# Nanobody substitutions against a DUF5659 domain protein

The target is a DUF5659 domain-containing protein from Methanospirillum: MNILKRKRTSKCTSGALVHEYTLSEPVDMSFIGLLGSFGSVEKKVMGDLVMFTFQKDEWFTLKGMSDDPIFYTTCQKSDSKAAEEFIDNLLTTYNNQQQEDGSGV

The starting nanobody, numbered sequentially rather than by an antibody scheme: DVQLQASGGGSVQAGGSLRLSCVASQNIFDFRSMGWYRQVPGSQRERVALIASGLPYYAGSVEGRFTISRDNAKNSIYLQMNNLKPEDSAVYYCRALNSRLYWGQGTQVTVSS

A model of the two together, with the target as the first chain:
């Protein structure tokens, strides 16, 4: 799982930056489960999909849906580098876990 | 109250081609993703192809054989299915996603040996 696109959106104007991330593959339940080891995850079931909101302390929010390759991040401008580093670590950890299960893809 | 109308299913011989169409009742720019899912009796519905942020995504079993496309002017997505196999026989559903999840009615695809 890699980042294909990252762009700023105009969804929040309270001084926070919102970014849209497009991934190389849709989010799965393993990804959502991994988020729970880094912070709090709130889930809402919507048919066969799970909408989720991840919060790391009070500075970073990540929102997405299962079976969808797009998620949104929110943080203050001063936290942008920390947010990018967190996302890189998250994806590295996820990718290492997928290799460990021997799925081959 | 978005409505999705899927069509183009039918019966073909193995190695044949079909083109599925899905027409939305609203502008498809409003969806974060649209795609095709399929289901055989007794199994869960599985993702076949998806368009999100202008990018196509395929299940491994159909990659290289199927092509998803979008026509914004017609509020439609398509699935071009080439080199069809008996394993591709299923009911195919169109899905659209924004803040809500929308499903079309199924269209049957049957591939005979």
């Amino acid at each position: 799982m890699n980042i294909l696109k990252r762009k700023r959106t105009s969804k929040c104007t309270s001084g926070a930056l919102v970014h849209e991330y497009t991934l190389s593959e849709p989010v799965d339940m393993s990804f959502i489960g991994l988020l729970g080891s880094f912070g709090s995850v709130e889930k809402k079931v919507m048919g066969d999909l799970v909408m989720f909101t991840f919060q790391k302390d009070e500075w970073f929010t990540l929102k997405g849906m299962s079976d969808d390759p797009i998620f949104y991040t929110t943080c203050q401008k001063s936290d942008s580098k920390a947010a990018e580093e967190f996302i890189d670590n998250l994806l590295t950890t996820y990718n290492n876990q997928q290799q460990e299960d021997g799925s081959g893809v | 109250d978005v409505q999705l109308q899927a069509s183009g299913g039918g019966s073909v011989q193995a190695g044949g081609s079909l083109r599925l169409s899905c027409v939305a009742s609203q502008n498809i720019f409003d969806f974060r993703s649209m795609g095709w899912y399929r289901q055989v009796p007794g199994s869960q519905r599985e993702r076949v192809a998806l368009i999100a942020s202008g990018l196509p995504y395929y299940a491994g079993s159909v990659e290289g054989r199927f092509t998803i496309s979008r026509d914004n002017a017609k509020n439609s997505i398509y699935l071009q299915m080439n080199n069809l196999k008996p394993e591709d026989s299923a009911v195919y559903y169109c899905r659209a996603l924004n803040s809500r999840l929308y499903w079309g009615q199924g269209t049957q695809v049957t591939v005979s040996s």

All structures and outcomes here are computed predictions, and none has been checked by experiment.

## CDR3 and CDR1

With the starting nanobody as the reference, what does Leu97 to Phe do in CDR3?

Prediction: Binding is impaired. Leucine packs against target Leu49, Met65 and Asp68; the ring keeps only Met65 and adds Met51. Binder Arg95 also loses its salt bridge to target Asp67, suggesting that the bulkier side chain disturbs its neighbours.

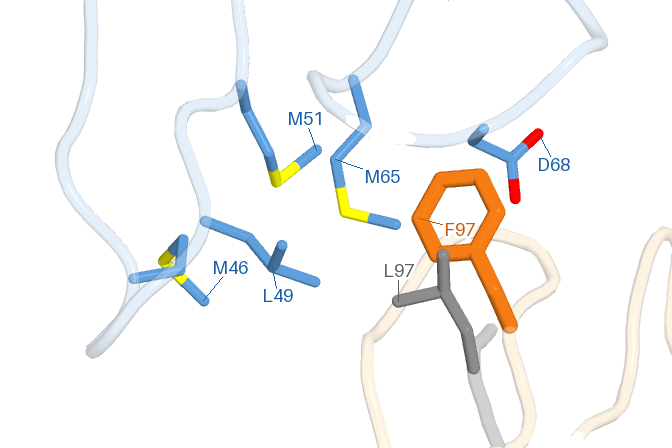
Leu97 to Phe near target Leu49, Met51, Met65 and Asp68, with the old side chain gray, the new one orange and target residues blue. In every panel, a dashed line is a polar contact in that particular model; the discussion ignores those that don't recur across predictions.

What follows from Arg32 to Tyr in CDR1?

Prediction: Affinity is much lower, and the mutant finds no reliable pose. Arginine touches target Met65, forms a salt bridge with Asp68 and hydrogen-bonds to the Ile70 backbone. A rigid, neutral ring probably cannot reproduce that arrangement.

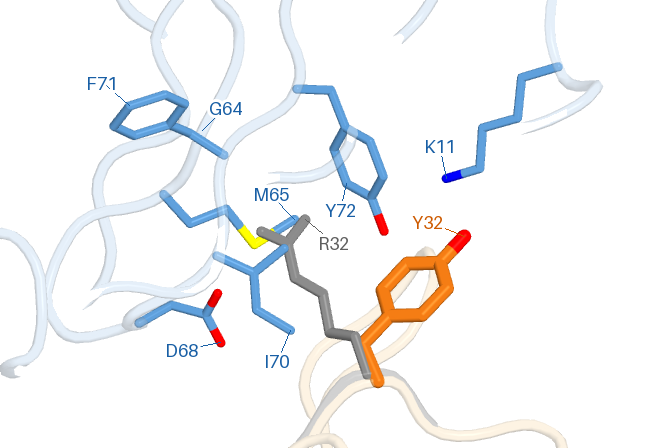
Arg32 to Tyr, overlaid on the reference pose near target Met65, Asp68 and Ile70.

How do Phe29 to Ser, Ser53 to Asn, Leu55 to Lys and Leu97 to Arg fare together?

Prediction: They greatly impair binding. The pose shifts, and Arg97 takes over the contacts with target Met65, Asp68 and Ile70, while binder Arg32 turns to target Glu20. The two arginines may compete for one site, although no substitution is isolated here.

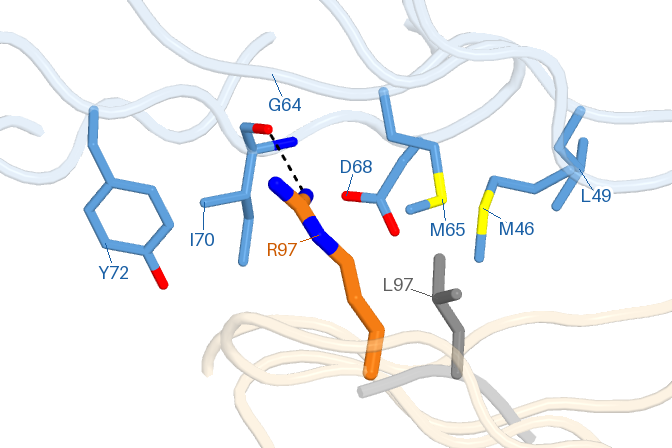
Leu97 to Arg near target Met65, Asp68 and Ile70.

## CDR2 and its surroundings

What happens with Tyr57 to Thr, Arg95 to Pro and Arg100 to Tyr?

Prediction: Affinity falls sharply, with no dependable pose. In the reference, Tyr57 hydrogen-bonds to the backbone of target Leu23 and lies against Ser24, Glu25 and Pro69. Arg95 pairs with target Asp67, while Arg100 only grazes the target. Threonine is short and proline uncharged, so either could contribute to the loss.

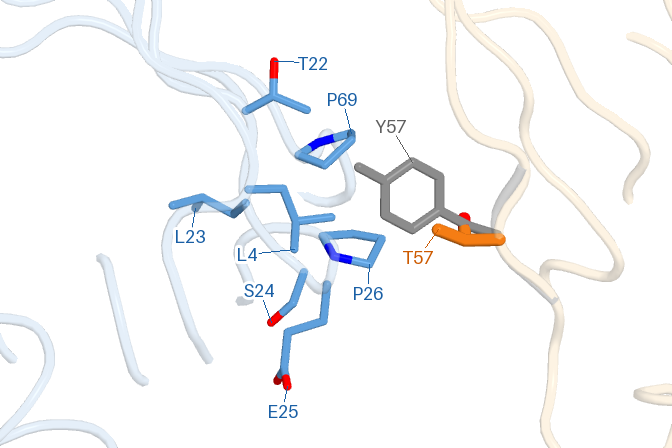
Tyr57 to Thr, overlaid on the reference pose near target Leu23, Ser24, Glu25 and Pro69.

What is the effect of Ser53 to Asn alone?

Prediction: Binding improves, and this mutant becomes the reference. Serine hydrogen-bonds to target Lys5 and Thr22, and asparagine to Glu20 and Thr22. The longer amide may bridge these two strand residues well enough to outweigh the lost Lys5 bonds.

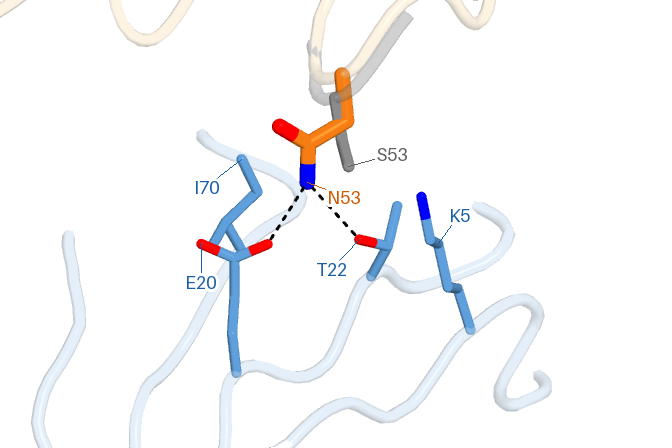
Ser53 to Asn near target Lys5, Glu20 and Thr22.

How does the new reference respond to Ser33 to Asn, Leu50 to Tyr, Tyr57 to His and Ser99 to Ile?

Prediction: Binding is severely impaired, and no convincing pose emerges. Both serines make only marginal contact, but Leu50 and Tyr57 both rest on target Pro69. Enlarging one and shortening the other may spoil that fit, though the four effects cannot be separated.

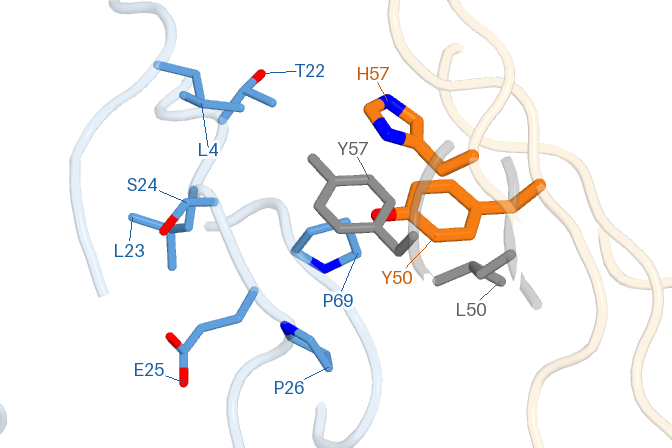
Tyr57 to His and Leu50 to Tyr, overlaid near target Leu23, Glu25 and Pro69.

What does Leu97 to Phe do with Asn53 present?

Prediction: Affinity is essentially unchanged, so the reference stays. The ring again trades target Leu49 for Met51 while keeping Met65. Binder Arg32 exchanges its salt bridge to target Asp68 for one to Glu20, and the gains and losses appear to cancel.

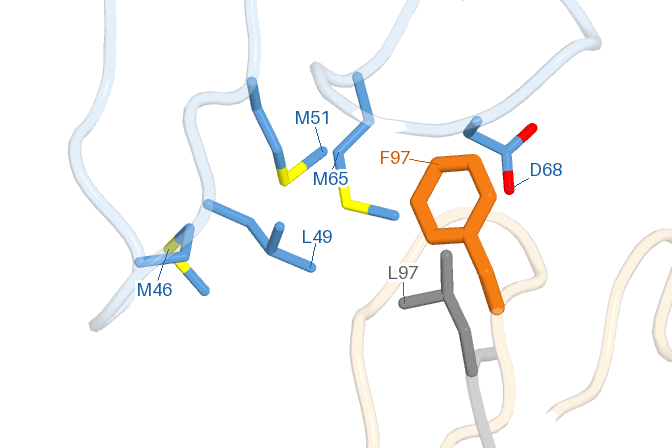
Leu97 to Phe near target Leu49, Met51 and Met65.

What comes of Tyr57 to Trp?

Prediction: Affinity is far lower. Tryptophan lies against target Glu25 and Pro26, giving up the hydrogen bond to Leu23 and the contact with Pro69. Binder Leu50 and Ala52 also leave that proline. The site seems to need tyrosine's particular shape and hydroxyl, beyond just an aromatic ring.

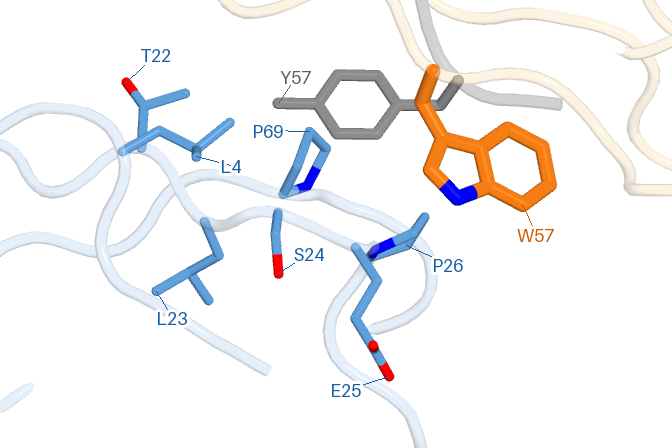
Tyr57 to Trp near target Leu23, Glu25, Pro26 and Pro69.

## Around the target's Asp67 to Tyr72 segment

What results from Phe29 to Ser, Arg32 to Ser, Asn98 to Asp and Arg100 to Asn?

Prediction: The set strongly impairs binding. Ser32 hydrogen-bonds to target Tyr72 but lacks arginine's salt bridge to Asp68, and the other three positions make little contact. As the pose shifts, binder Tyr37 loses its hydrogen bond to target Asp67, and Leu50 leaves Pro69. No single substitution can be blamed.

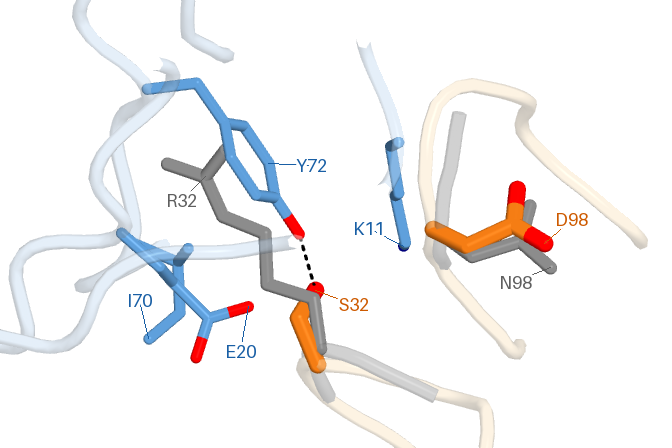
Arg32 to Ser and Asn98 to Asp near target Lys11, Glu20, Ile70 and Tyr72, with the old binder overlaid on the new pose.

How does Leu50 to Ser in CDR2 affect binding?

Prediction: It is greatly impaired. Leucine covers target Pro69, whereas serine makes no lasting contact. A small polar group probably leaves a gap beside the nonpolar proline ring.

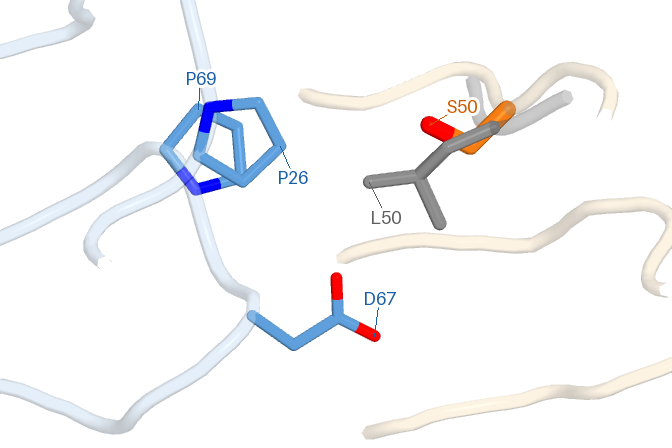
Leu50 to Ser near target Pro26, Asp67 and Pro69.

What about Arg32 to Ile, Leu50 to Met, Leu55 to Ile and Arg95 to Met?

Prediction: Affinity drops steeply, and the pose becomes uncertain. The reference arginines pair with target Asp68 and Asp67, and the leucines touch Pro69 and Leu4. Nonpolar replacements cannot form either salt bridge, a plausible but unisolated cause.

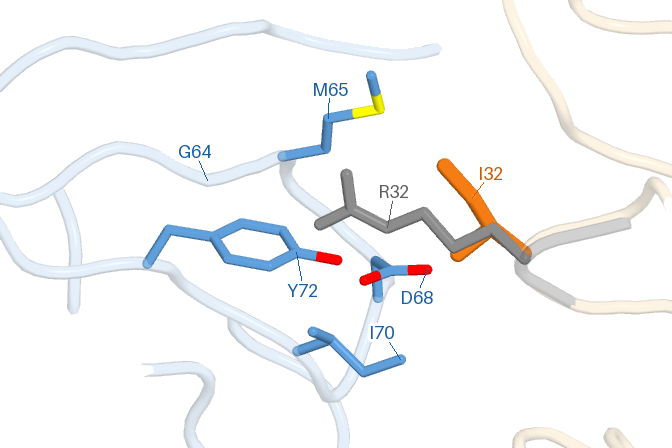
Arg32 to Ile, overlaid on the reference pose near target Met65, Asp68 and Ile70.

What do Arg32 to Ser, Leu55 to Ile, Leu97 to Phe and Ser99 to Gly do together?

Prediction: Affinity is higher, and all four are carried forward. Ser32 hydrogen-bonds to target Glu20 and Tyr72. Phe97 spreads over target Gly64, Met65, Asp68, Ile70 and Tyr72, much of it surface that Arg32 covers in the previous reference. The Gly99 backbone bonds to target Tyr72, and Ile55 keeps the contact with Leu4.

Binder Leu50 and Ala52 lose their packing on target Pro69, and Arg95 its salt bridge to Asp67. Still, the small serine may make room for the ring, which would explain why Phe97 brings no gain alongside Arg32. The credit belongs to the combination.

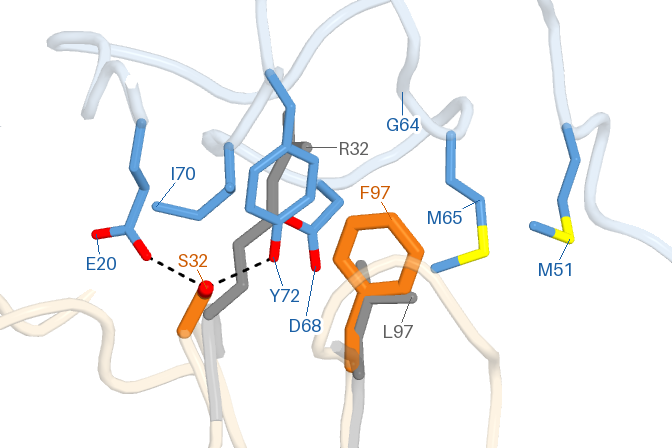
Leu97 to Phe and Arg32 to Ser near target Glu20, Met65, Ile70 and Tyr72, with the old binder overlaid on the new pose.

From this reference, what does Gly99 to Pro do?

Prediction: It impairs binding. Proline rests against target Tyr72, but the backbone hydrogen bond to that residue disappears. With no amide hydrogen and little flexibility, proline probably cannot hold the loop as glycine does.

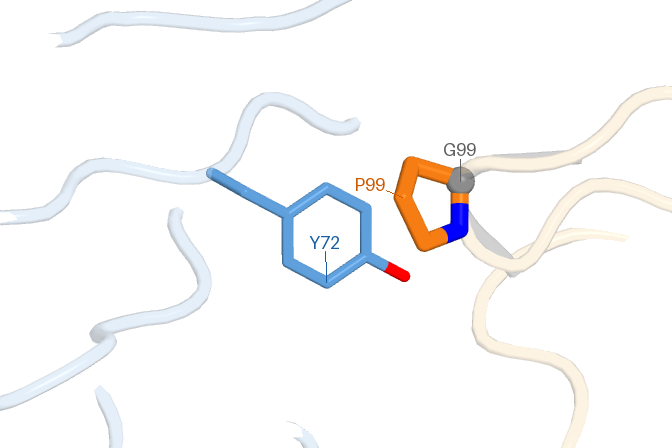
Gly99 to Pro beside target Tyr72.

How do Ser32 to Arg, Ile55 to Lys and Phe97 to Tyr compare with the reference?

Prediction: Affinity is much lower. Arg32 pairs with target Glu20 but brings its positive charge close to Lys7. Tyr97 retains only target Met65 and Asp68, while Lys55 still touches Leu4. Binder Asn53 and Gly99 lose their bonds to target Lys7 and Tyr72, respectively. Crowding and repulsion may both contribute.

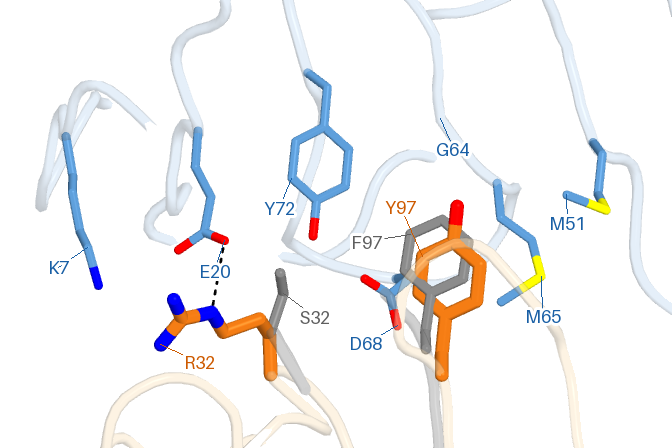
Phe97 to Tyr and Ser32 to Arg near target Lys7, Glu20, Met65 and Asp68.

## The rim and CDR2

What is the outcome of Phe29 to Asp, Pro56 to Thr and Asn98 to Asp?

Prediction: Binding improves, making this mutant the reference. Positions 29 and 56 have no persistent target contact before or after, and position 98 only brushes target Tyr72. The contacts do not explain the gain.

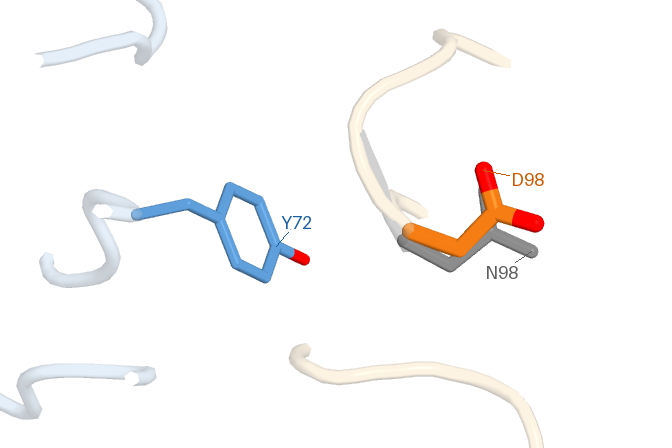
Asn98 to Asp beside target Tyr72.

What happens when position 50 changes again, with Leu50 to Trp?

Prediction: Affinity is far lower. Leucine now only skims target Asp67, Asp68 and Pro69, whereas tryptophan presses against Pro26 and Pro69. More contact need not mean a better fit. Taken with the serine result, this suggests a space suited to a medium-sized nonpolar side chain.

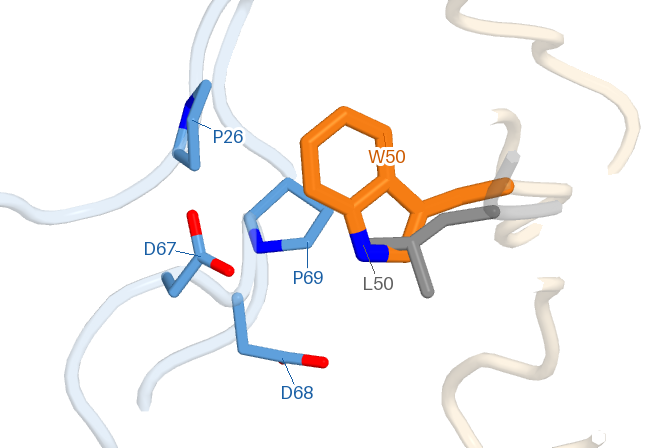
Leu50 to Trp near target Pro26, Asp67, Asp68 and Pro69.

What does Asn53 to Gln change?

Prediction: Affinity stays about level, so Asn53 is retained. Glutamine keeps the hydrogen bonds to target Lys7 and Glu20, loses the one to Thr22 and adds a backbone bond to Lys5. This polar patch apparently accommodates either amide.

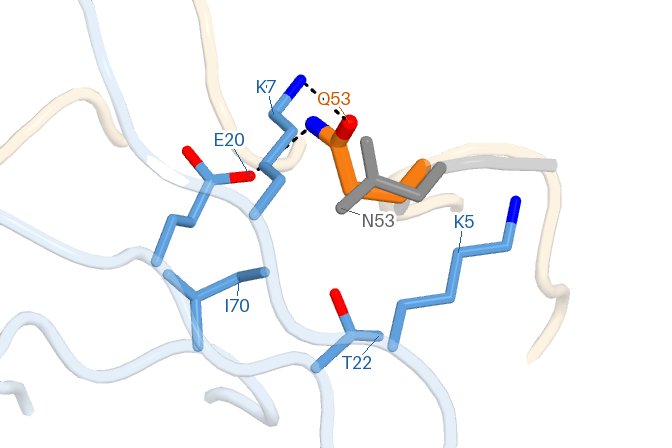
Asn53 to Gln near target Lys5, Lys7, Glu20 and Thr22.

## What the target wants

The best design overall is predicted to bind far better than the starting nanobody, with a confidently modelled interface. It carries Asp29, Ser32, Asn53, Ile55, Thr56, Phe97, Asp98 and Gly99.

Its sequence: DVQLQASGGGSVQAGGSLRLSCVASQNIDDFSSMGWYRQVPGSQRERVALIANGITYYAGSVEGRFTISRDNAKNSIYLQMNNLKPEDSAVYYCRAFDGRLYWGQGTQVTVSS

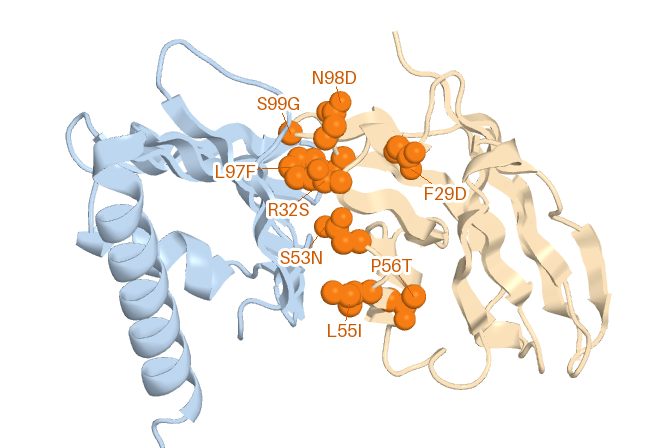
The final complex, with the target pale blue, the binder pale orange and the substituted side chains as orange spheres.

The predictions favor phenylalanine at binder position 97, covering target Met65, Ile70 and Tyr72, when it is accompanied by a small polar Ser32 and a flexible Gly99. They favor an amide at 53 for target Lys7 and Glu20, tyrosine at 57 for the Leu23 backbone and Pro69, and leucine at 50. An aliphatic side chain at 55 meets target Leu4.

The target's acidic loop keeps polar and positive partners. Binder Tyr37 and Arg47 engage target Asp67, while Ser33 and Arg95 engage Asp68, though none of these is varied alone.

The predictions disfavor tyrosine at 32, serine or tryptophan at 50, tryptophan at 57 and proline at 99. They also weigh against combinations that replace Arg95 or put long or bulky side chains at both 32 and 97.